Side-chain swaps in a minibinder against a DUF1905 domain-containing protein

The target is a DUF1905 domain-containing protein from Acidobacteriota.

Target sequence: MRKEFKAKLNGDESRKDASASFTLPFDTRDVFGKAKVPVKVTINGYTWRSTVGNRAGIQYIVVNSDARRGAGVKAGDFVTIALEPDSENREIKIPPPLQKALGAKLSQKLNGLSFTHKKEFIVWYSEAKKEDTRIRRVEKMKQMLSAGKVIS

Starting binder sequence: DAFLELAYRVVKQAVRRGVVDENHLDKNHVYDVAEQYKKENPNFSKKEIMKLIIKDMRSIDDEKEFKEYLKFLDKFIDAVDSGKLDEDYYFFR

The two are predicted to dock like this:
Amino acid sequence: MRKEFKAKLNGDESRKDASASFTLPFDTRDVFGKAKVPVKVTINGYTWRSTVGNRAGIQYIVVNSDARRGAGVKAGDFVTIALEPDSENREIKIPPPLQKALGAKLSQKLNGLSFTHKKEFIVWYSEAKKEDTRIRRVEKMKQMLSAGKVIS
Amino acid sequence: DAFLELAYRVVKQAVRRGVVDENHLDKNHVYDVAEQYKKENPNFSKKEIMKLIIKDMRSIDDEKEFKEYLKFLDKFIDAVDSGKLDEDYYFFR
């Protein structure tokens, strides 16, 4: 269900690069069926994907620097906001080179982990800047997955 | 300010783990949230404030995963405080 509303973007209006945000004029549990709903946000024809922050029961969405630039907005602006649930799958995929290095059995074990544990392994692999570092991380990951261990 | 830099690093790690969505990882946003929570809770420890920040920005629904992450966060903050900045540090302990 798409909701449209007007809001003034919260933030320090005295600074051009200030962070911006807006509060929701409704409870996402009532309108979208859950509090932690992924959404698509559209301002001035620019659409981005976000999640809803919650500060003491007040739901808000940050308009970060990419979104401010893309929508041409800043803190203090009055804008029309379109908000809708984002049904697109957000699962994290094992990079093909990592999948090949792990083999089918260990890749299946990695895919069976909780989202947060799976993501930590994949990010750890992907962040290696040197090939020998990446190789060492893959070897350690194989040992951990074989032992049923996670990064903790 | 060391407190604000810690807050940014904490949010960055939470994004890395998938506990917080990356659109919250805006330095000025993180600083504003951290400053507000510190002002509202002047007697809270920095670890308590960092947990409030992460609860504010939390994107995952699973309570078990979230509670497990908060235990990890305590260790992460201790590592930052002791000057151990290499994330591999946790993999080899």
């Amino acid at each position: 269900m798409r909701k449209e509303f007007k809001a003034k973007l919260n933030g320090d209006e005295s600074r051009k690069d200030a962070s911006a945000s807006f509060t929701l004029p409704f409870d996402t549990r009532d309108v979208f069926g859950k509090a932690k709903v992924p959404v698509k946000v559209t301002i001035n024809g620019y659409t981005w994907r976000s999640t809803v922050g919650n500060r003491a029961g007040i739901q808000y969405i940050v308009v970060n620097s990419d979104a401010r630039r893309g929508a041409g907005v800043k803190a203090g602006d009055f804008v029309t906001i379109a908000l809708e649930p984002d049904s697109e799958n957000r699962e994290i995929k094992i990079p093909p080179p990592l999948q090949k290095a792990l083999g089918a059995k260990l890749s299946q074990k990695l895919n069976g982990l909780s989202f947060t544990h799976k993501k930590e392994f994949i990010v750890w692999y992907s962040e290696a800047k040197k090939e020998d570092t990446r190789i060492r991380r893959v070897e350690k990951m194989k040992q951990m997955l074989s032992a049923g261990k996670v990064i903790s | 300010d060391a407190f604000l830099e810690l807050a940014y690093r904490v949010v960055k790690q939470a994004v890395r783990r998938g506990v917080v969505d990356e659109n919250h990882l805006d330095k000025n946003h993180v600083y504003d949230v951290a400053e507000q929570y510190k002002k509202e809770n002047p007697n809270f420890s920095k670890k308590e404030i960092m947990k409030l920040i992460i609860k504010d920005m939390r994107s995952i629904d699973d309570e078990k995963e979230f509670k497990e992450y908060l235990k990890f966060l305590d260790k992460f903050i201790d590592a930052v405080d002791s000057g151990k900045l290499d994330e591999d540090y946790y993999f080899f302990r």

Every structure and effect described here is a prediction, and nothing rests on a binding measurement.

The first mutant has phenylalanine in place of the binder's His24, and it outperforms the starting design in silico. From its loop, the histidine rests against the target's Tyr60, whereas phenylalanine also reaches Gly53 and Val62. A slightly larger, nonpolar ring probably suits this hydrophobic patch better. Nearby, the binder's His29 gains a hydrogen bond to the target's Tyr60. This mutant becomes the template, the design on which further swaps are made.

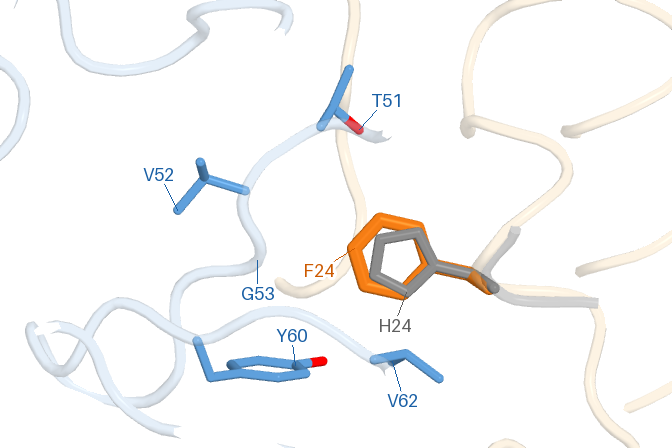
Phenylalanine (orange) in place of the binder's His24 (gray), with the target's residues in blue, including Gly53, Tyr60 and Val62. The close-ups each come from a single predicted structure, whose polar contacts are dashed; the text goes by what most predictions agree on, which may be fewer bonds.

Serine in place of Glu68, in the binder's fourth helix, leaves computed binding about level. The glutamate hydrogen-bonds to the target's His117, while the shorter serine makes no lasting contact. That bond appears dispensable, although a new one between the binder's Gln36 and the target's Arg55 may partly compensate. The template keeps Glu68.

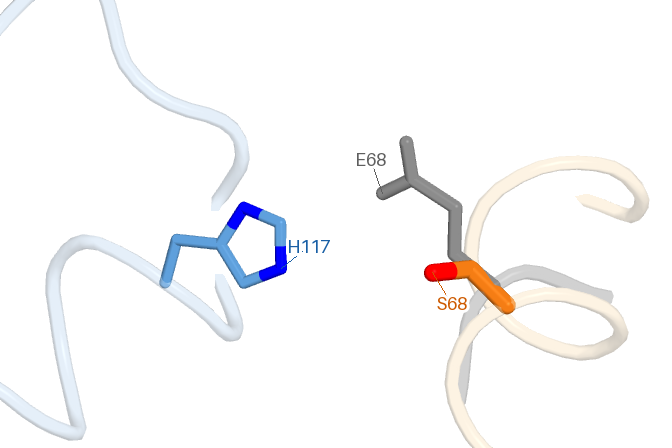
Serine in place of the binder's Glu68, beside the target's His117.

With glutamine in place of the binder's Glu87, the design is about as likely to bind as the template, by the model. This loop glutamate forms a salt bridge with the target's Arg137, and the neutral amide has no stable partner. The ion pair seems to add little, as is common where charges can be solvated by water instead. The swap is not retained.

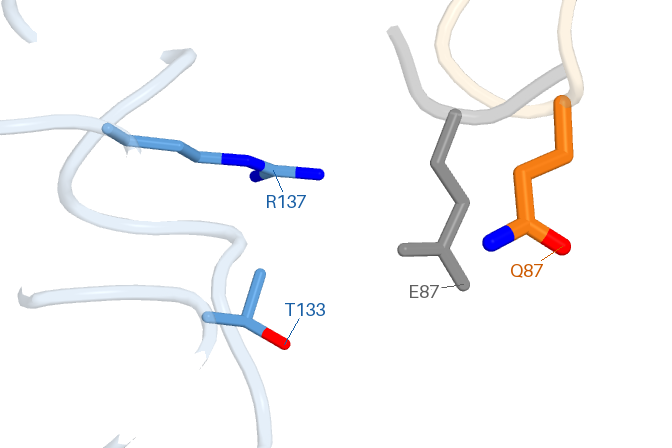
Glutamine in place of the binder's Glu87, with the target's Thr133 and Arg137.

Methionine in place of Asp21, in the same binder loop as Phe24, is predicted to weaken binding. Aspartate lies against the target's Thr51, and methionine spreads along that strand to Arg49 and Ser50 as well. Farther off, the binder's Ile60, Asp61 and Glu65 lose packing against the target's Thr116, Lys36 and Ser114, respectively. The long side chain may win its local contacts at the expense of the overall fit, and the template stays as it is.

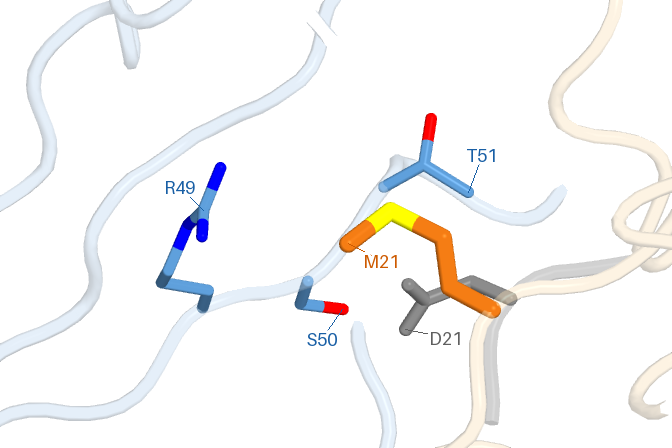
Methionine in place of the binder's Asp21, with the target's Arg49, Ser50 and Thr51.

Glutamate in place of Asp21 also underperforms the template in silico. It preserves both the charge and the contact with the target's Thr51, and even adds a salt bridge to the target's Arg90, so the contacts do not explain the decline. Taken with methionine, it suggests that this loop position prefers a short side chain. Asp21 stays.

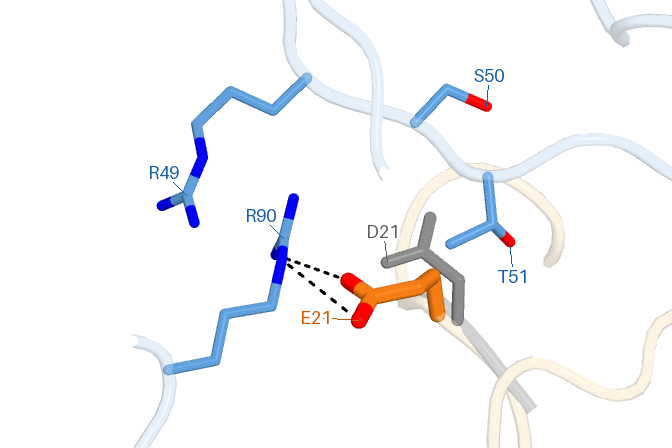
Glutamate in place of the binder's Asp21, with the target's Thr51 and Arg90.

When the binder carries tyrosine in place of Asn23, computed binding goes down sharply. This loop asparagine hydrogen-bonds to the target's Ser50 and makes a backbone hydrogen bond with the target's Asn64. Tyrosine leans on Arg49 and Ser50 but keeps neither bond, and the binder's Arg58, Ser59 and Ile60 lose their packing on the target too. The likely reason is that a compact amide fits a polar site where a bulky ring cannot sit without shifting the binder. The template keeps Asn23.

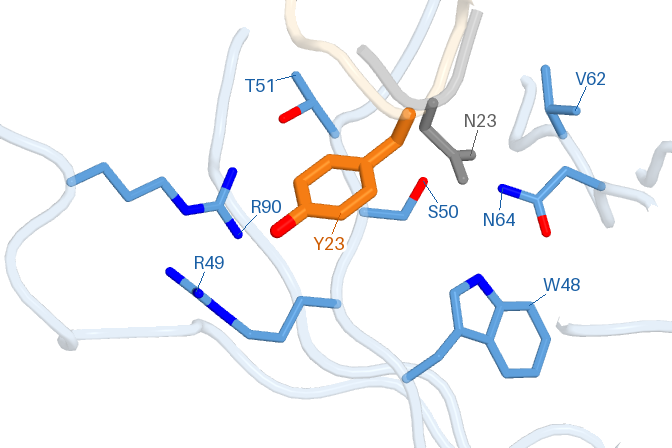
Tyrosine in place of the binder's Asn23, with the target's Arg49, Ser50 and Asn64.

Valine in place of Ile60, in the loop after the binder's third helix, makes the design less likely to bind, by the model. Isoleucine sits against the target's Thr116, which valine, one carbon smaller, only grazes. Both are branched and nonpolar, so the difference probably comes down to reach or to how fully the space is filled. The swap is dropped.

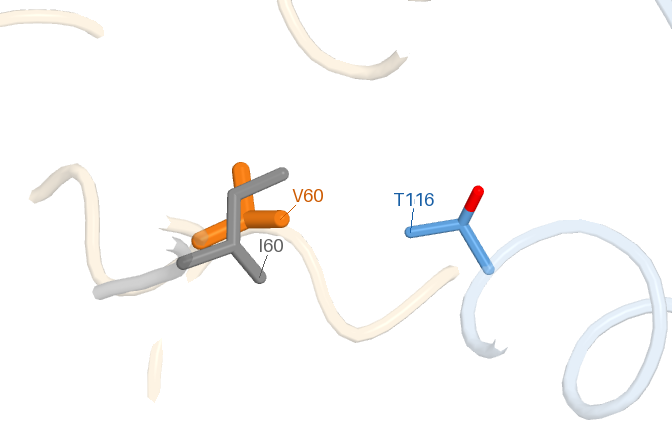
Valine in place of the binder's Ile60, near the target's Thr116.

With tryptophan in place of the binder's Val19, the modelled interface deteriorates. From its loop, valine hardly reaches the target's Thr116, while the indole presses against it. However, the binder's Arg17 loses its own contact with that threonine, and the binder's His29 loses its hydrogen bond to the target's Tyr60. The large ring may be crowding a spot that other side chains already cover. Val19 stays in the template.

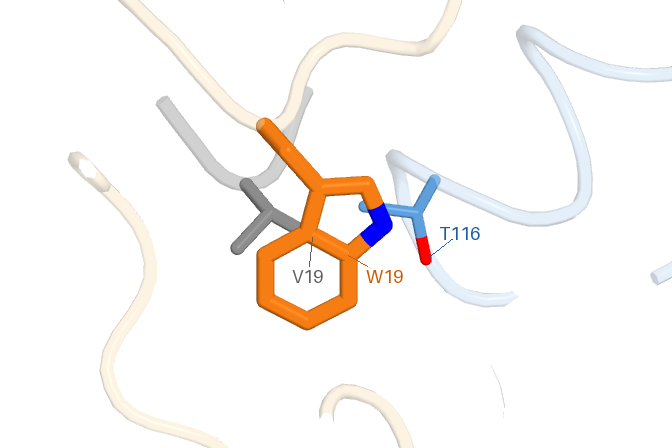
Tryptophan in place of the binder's Val19, near the target's Thr116.

Alanine in place of the binder's Ile60 is predicted to weaken binding greatly. Where isoleucine meets the target's Thr116, alanine holds no contact with the target at all. The binder's Arg17 also comes away from Thr116, and its Arg16 loses a salt bridge to the target's Glu120. The penalty grows from valine to alanine, which suggests a need for nonpolar bulk, whether to meet the target or to support the binder's own loop. Ile60 is kept.

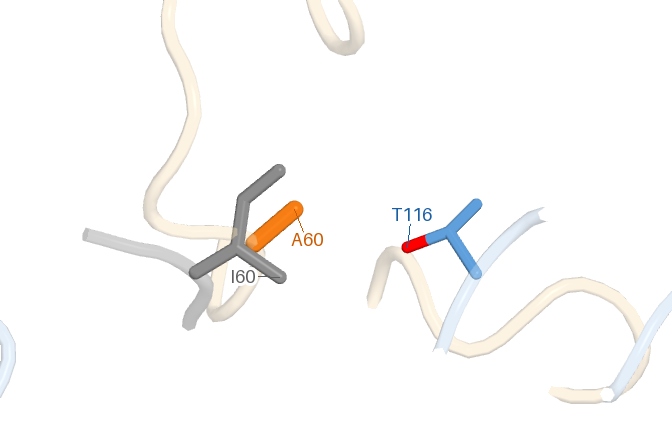
Alanine in place of the binder's Ile60, near the target's Thr116.

A mutant with methionine in place of Asp56, in the binder's third helix, underperforms the template by a wide margin in silico. Aspartate packs against the target's Tyr60 and hydrogen-bonds to it, while its backbone bonds to the backbone of the target's Asn54. Methionine keeps the backbone bond and lies against Arg55 and Tyr60, but loses the hydrogen bond to the tyrosine. The binder's Arg58 also loses a backbone hydrogen bond with the target's Lys36. A long, nonpolar side chain may be a poor match for these polar surroundings, and the swap is set aside.

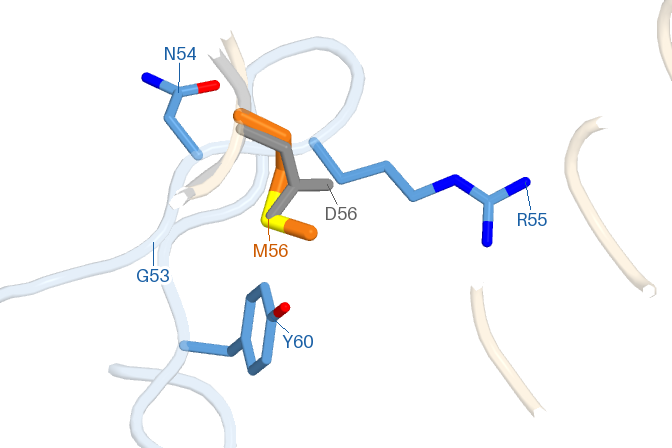
Methionine in place of the binder's Asp56, with the target's Asn54, Arg55 and Tyr60.

Threonine in place of Asp56 leaves the modelled interface about as good as the template's. Its contacts resemble methionine's: the backbone bond to the target's Asn54 survives, the side chain touches Arg55 and Tyr60, and the hydrogen bonds to the target's Tyr60 and Lys36 are gone. Those losses alone therefore cannot account for the methionine result. Threonine may be tolerated because it is small and polar. The template is unchanged.

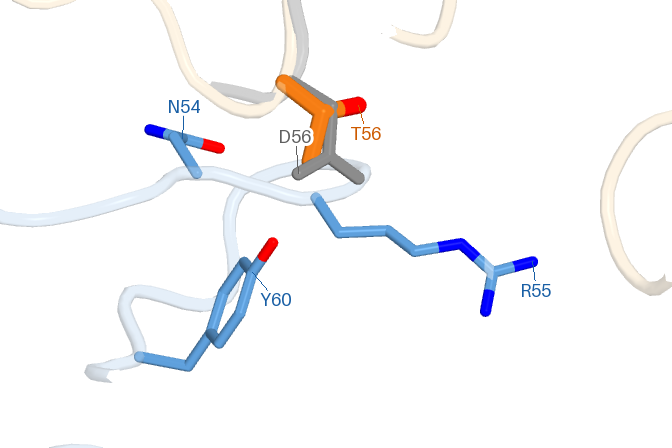
Threonine in place of the binder's Asp56, with the target's Asn54, Arg55 and Tyr60.

With glutamate in place of Asp56, computed binding goes up. It retains aspartate's backbone bond to the target's Asn54 and its hydrogen bond and packing with Tyr60. It also lies along the target's Asn54 and Arg55 and forms a salt bridge with the arginine. The extra methylene apparently brings the carboxylate within reach of that positive charge, and methionine shows that length alone is not enough. This mutant, carrying Phe24 and Glu56, becomes the template.

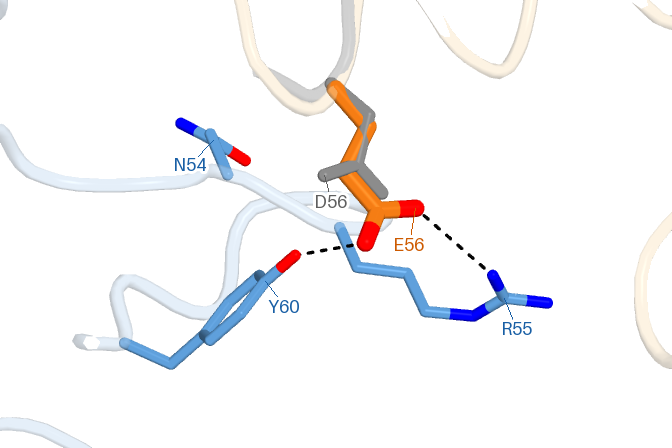
Glutamate in place of the binder's Asp56, with the target's Asn54, Arg55 and Tyr60.

Aspartate in place of the binder's Glu87 has no clear effect on predicted binding. In the current template the glutamate has no persistent target contact, and aspartate merely brushes the target's Trp124. The binder's neighboring Asp88 regains a salt bridge with the target's Arg136, to no evident benefit. As with glutamine, position 87 seems to matter little, and it remains glutamate.

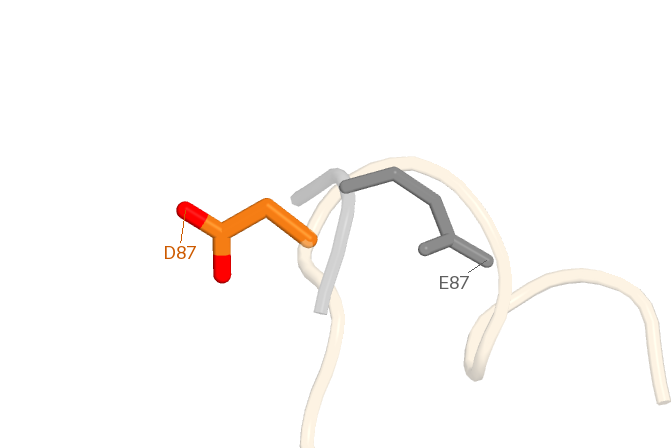
Aspartate in place of the binder's Glu87, with no target residue near enough to be drawn.

Isoleucine in place of the binder's Phe24 makes the design far less likely to bind, by the model. Phenylalanine covers the target's Gly53, Tyr60 and Val62, while isoleucine keeps Val62, picks up Thr51 and leaves the other two. Next door, the binder's Asn23 loses its hydrogen bonds to the target's Trp48 and Ser50. Histidine and phenylalanine both reach the target's Tyr60, so the site probably calls for a flat ring as well as nonpolar character. Phe24 stays.

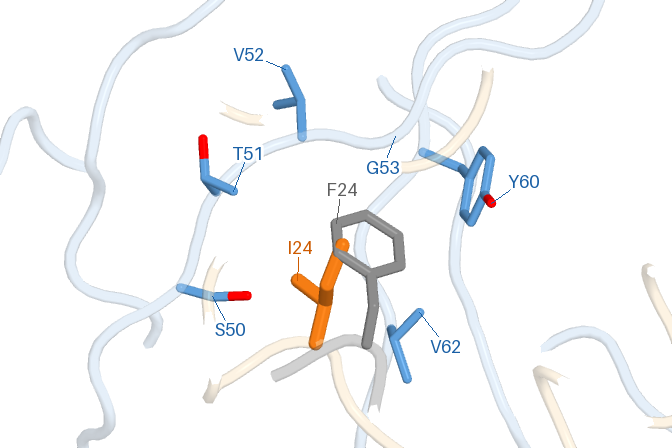
Isoleucine in place of the binder's Phe24, with the target's Thr51, Gly53, Tyr60 and Val62.

Glutamine in place of Glu48, in the binder's third helix, performs on a par with the template in silico. Neither side chain makes a lasting contact with the target, so removing this charge would be expected to do little. The swap is not carried forward.

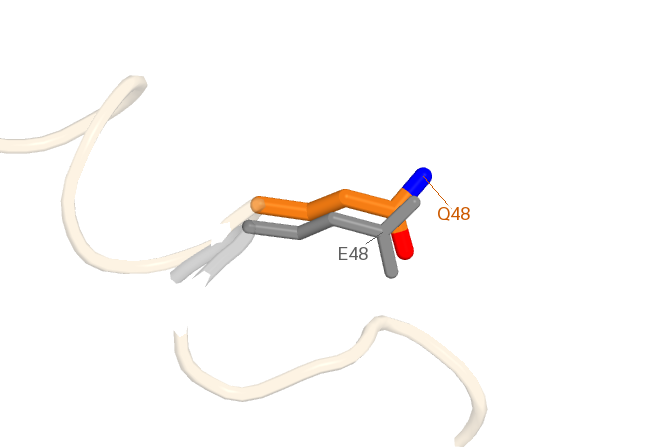
Glutamine in place of the binder's Glu48, with no target residue close enough to show.

With aspartate in place of Gln13, in the binder's first helix, computed binding holds roughly steady. Glutamine only skims the target's Glu120, and aspartate has no stable contact. The binder's Arg16 loses its salt bridge to Glu120 and its backbone hydrogen bond with the target's Lys119, while the binder's Phe92 and Arg93 gain contacts with the target's Met144 and His117, respectively. These changes may offset one another, and the template keeps Gln13.

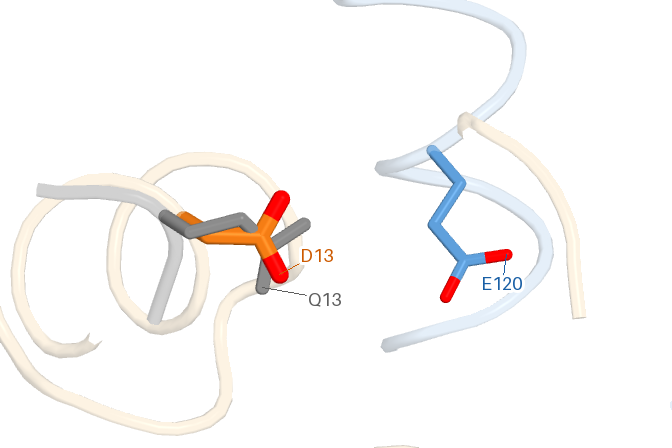
Aspartate in place of the binder's Gln13, near the target's Glu120.

The best design of the run has phenylalanine in place of His24 and glutamate in place of Asp56. It outperforms the starting binder in silico, and its interface is modelled with confidence.

Final binder sequence: DAFLELAYRVVKQAVRRGVVDENFLDKNHVYDVAEQYKKENPNFSKKEIMKLIIKEMRSIDDEKEFKEYLKFLDKFIDAVDSGKLDEDYYFFR

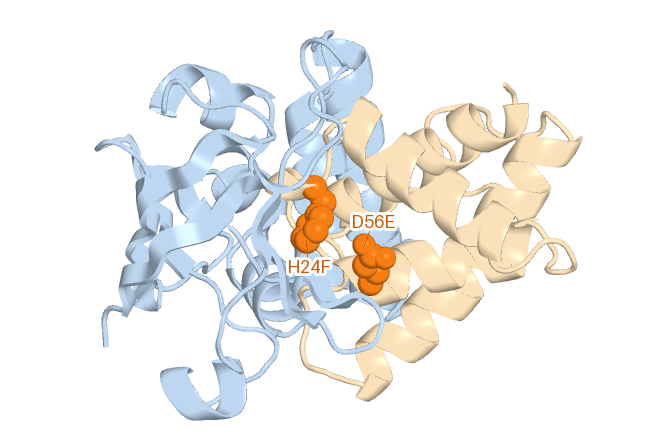
The final complex, with the target in pale blue, the binder in pale orange and the changed side chains, Phe24 and Glu56, as orange spheres.

What this target wants, according to the predictions, is a close fit along its strands around Ser50, Arg55, Tyr60 and Val62. They favor a nonpolar aromatic ring at binder position 24, a compact hydrogen-bonding asparagine at 23 and a short aspartate at 21. At binder position 56 they favor an acid long enough to pair with the target's Arg55 while still bonding to Tyr60. Near the target's Thr116, they favor the full bulk of isoleucine at binder position 60 and the modest valine at 19.

The modelled interface also includes the binder's Arg16 and Arg17 against the target's Glu120, its Asp26 with Arg68, its Asp61 with Lys34 and its Glu65 with Ser114 and Thr116, though none of these was swapped. Binder positions 13, 48, 68 and 87 tolerate the polar alternatives tried. The predictions argue against longer or bulkier side chains at 19, 21 and 23, trimming Ile60, giving up the ring at 24 and placing methionine at 56. A new contact or salt bridge does not by itself raise computed binding, and both swaps that do raise it keep the original side chain's contacts while adding to them.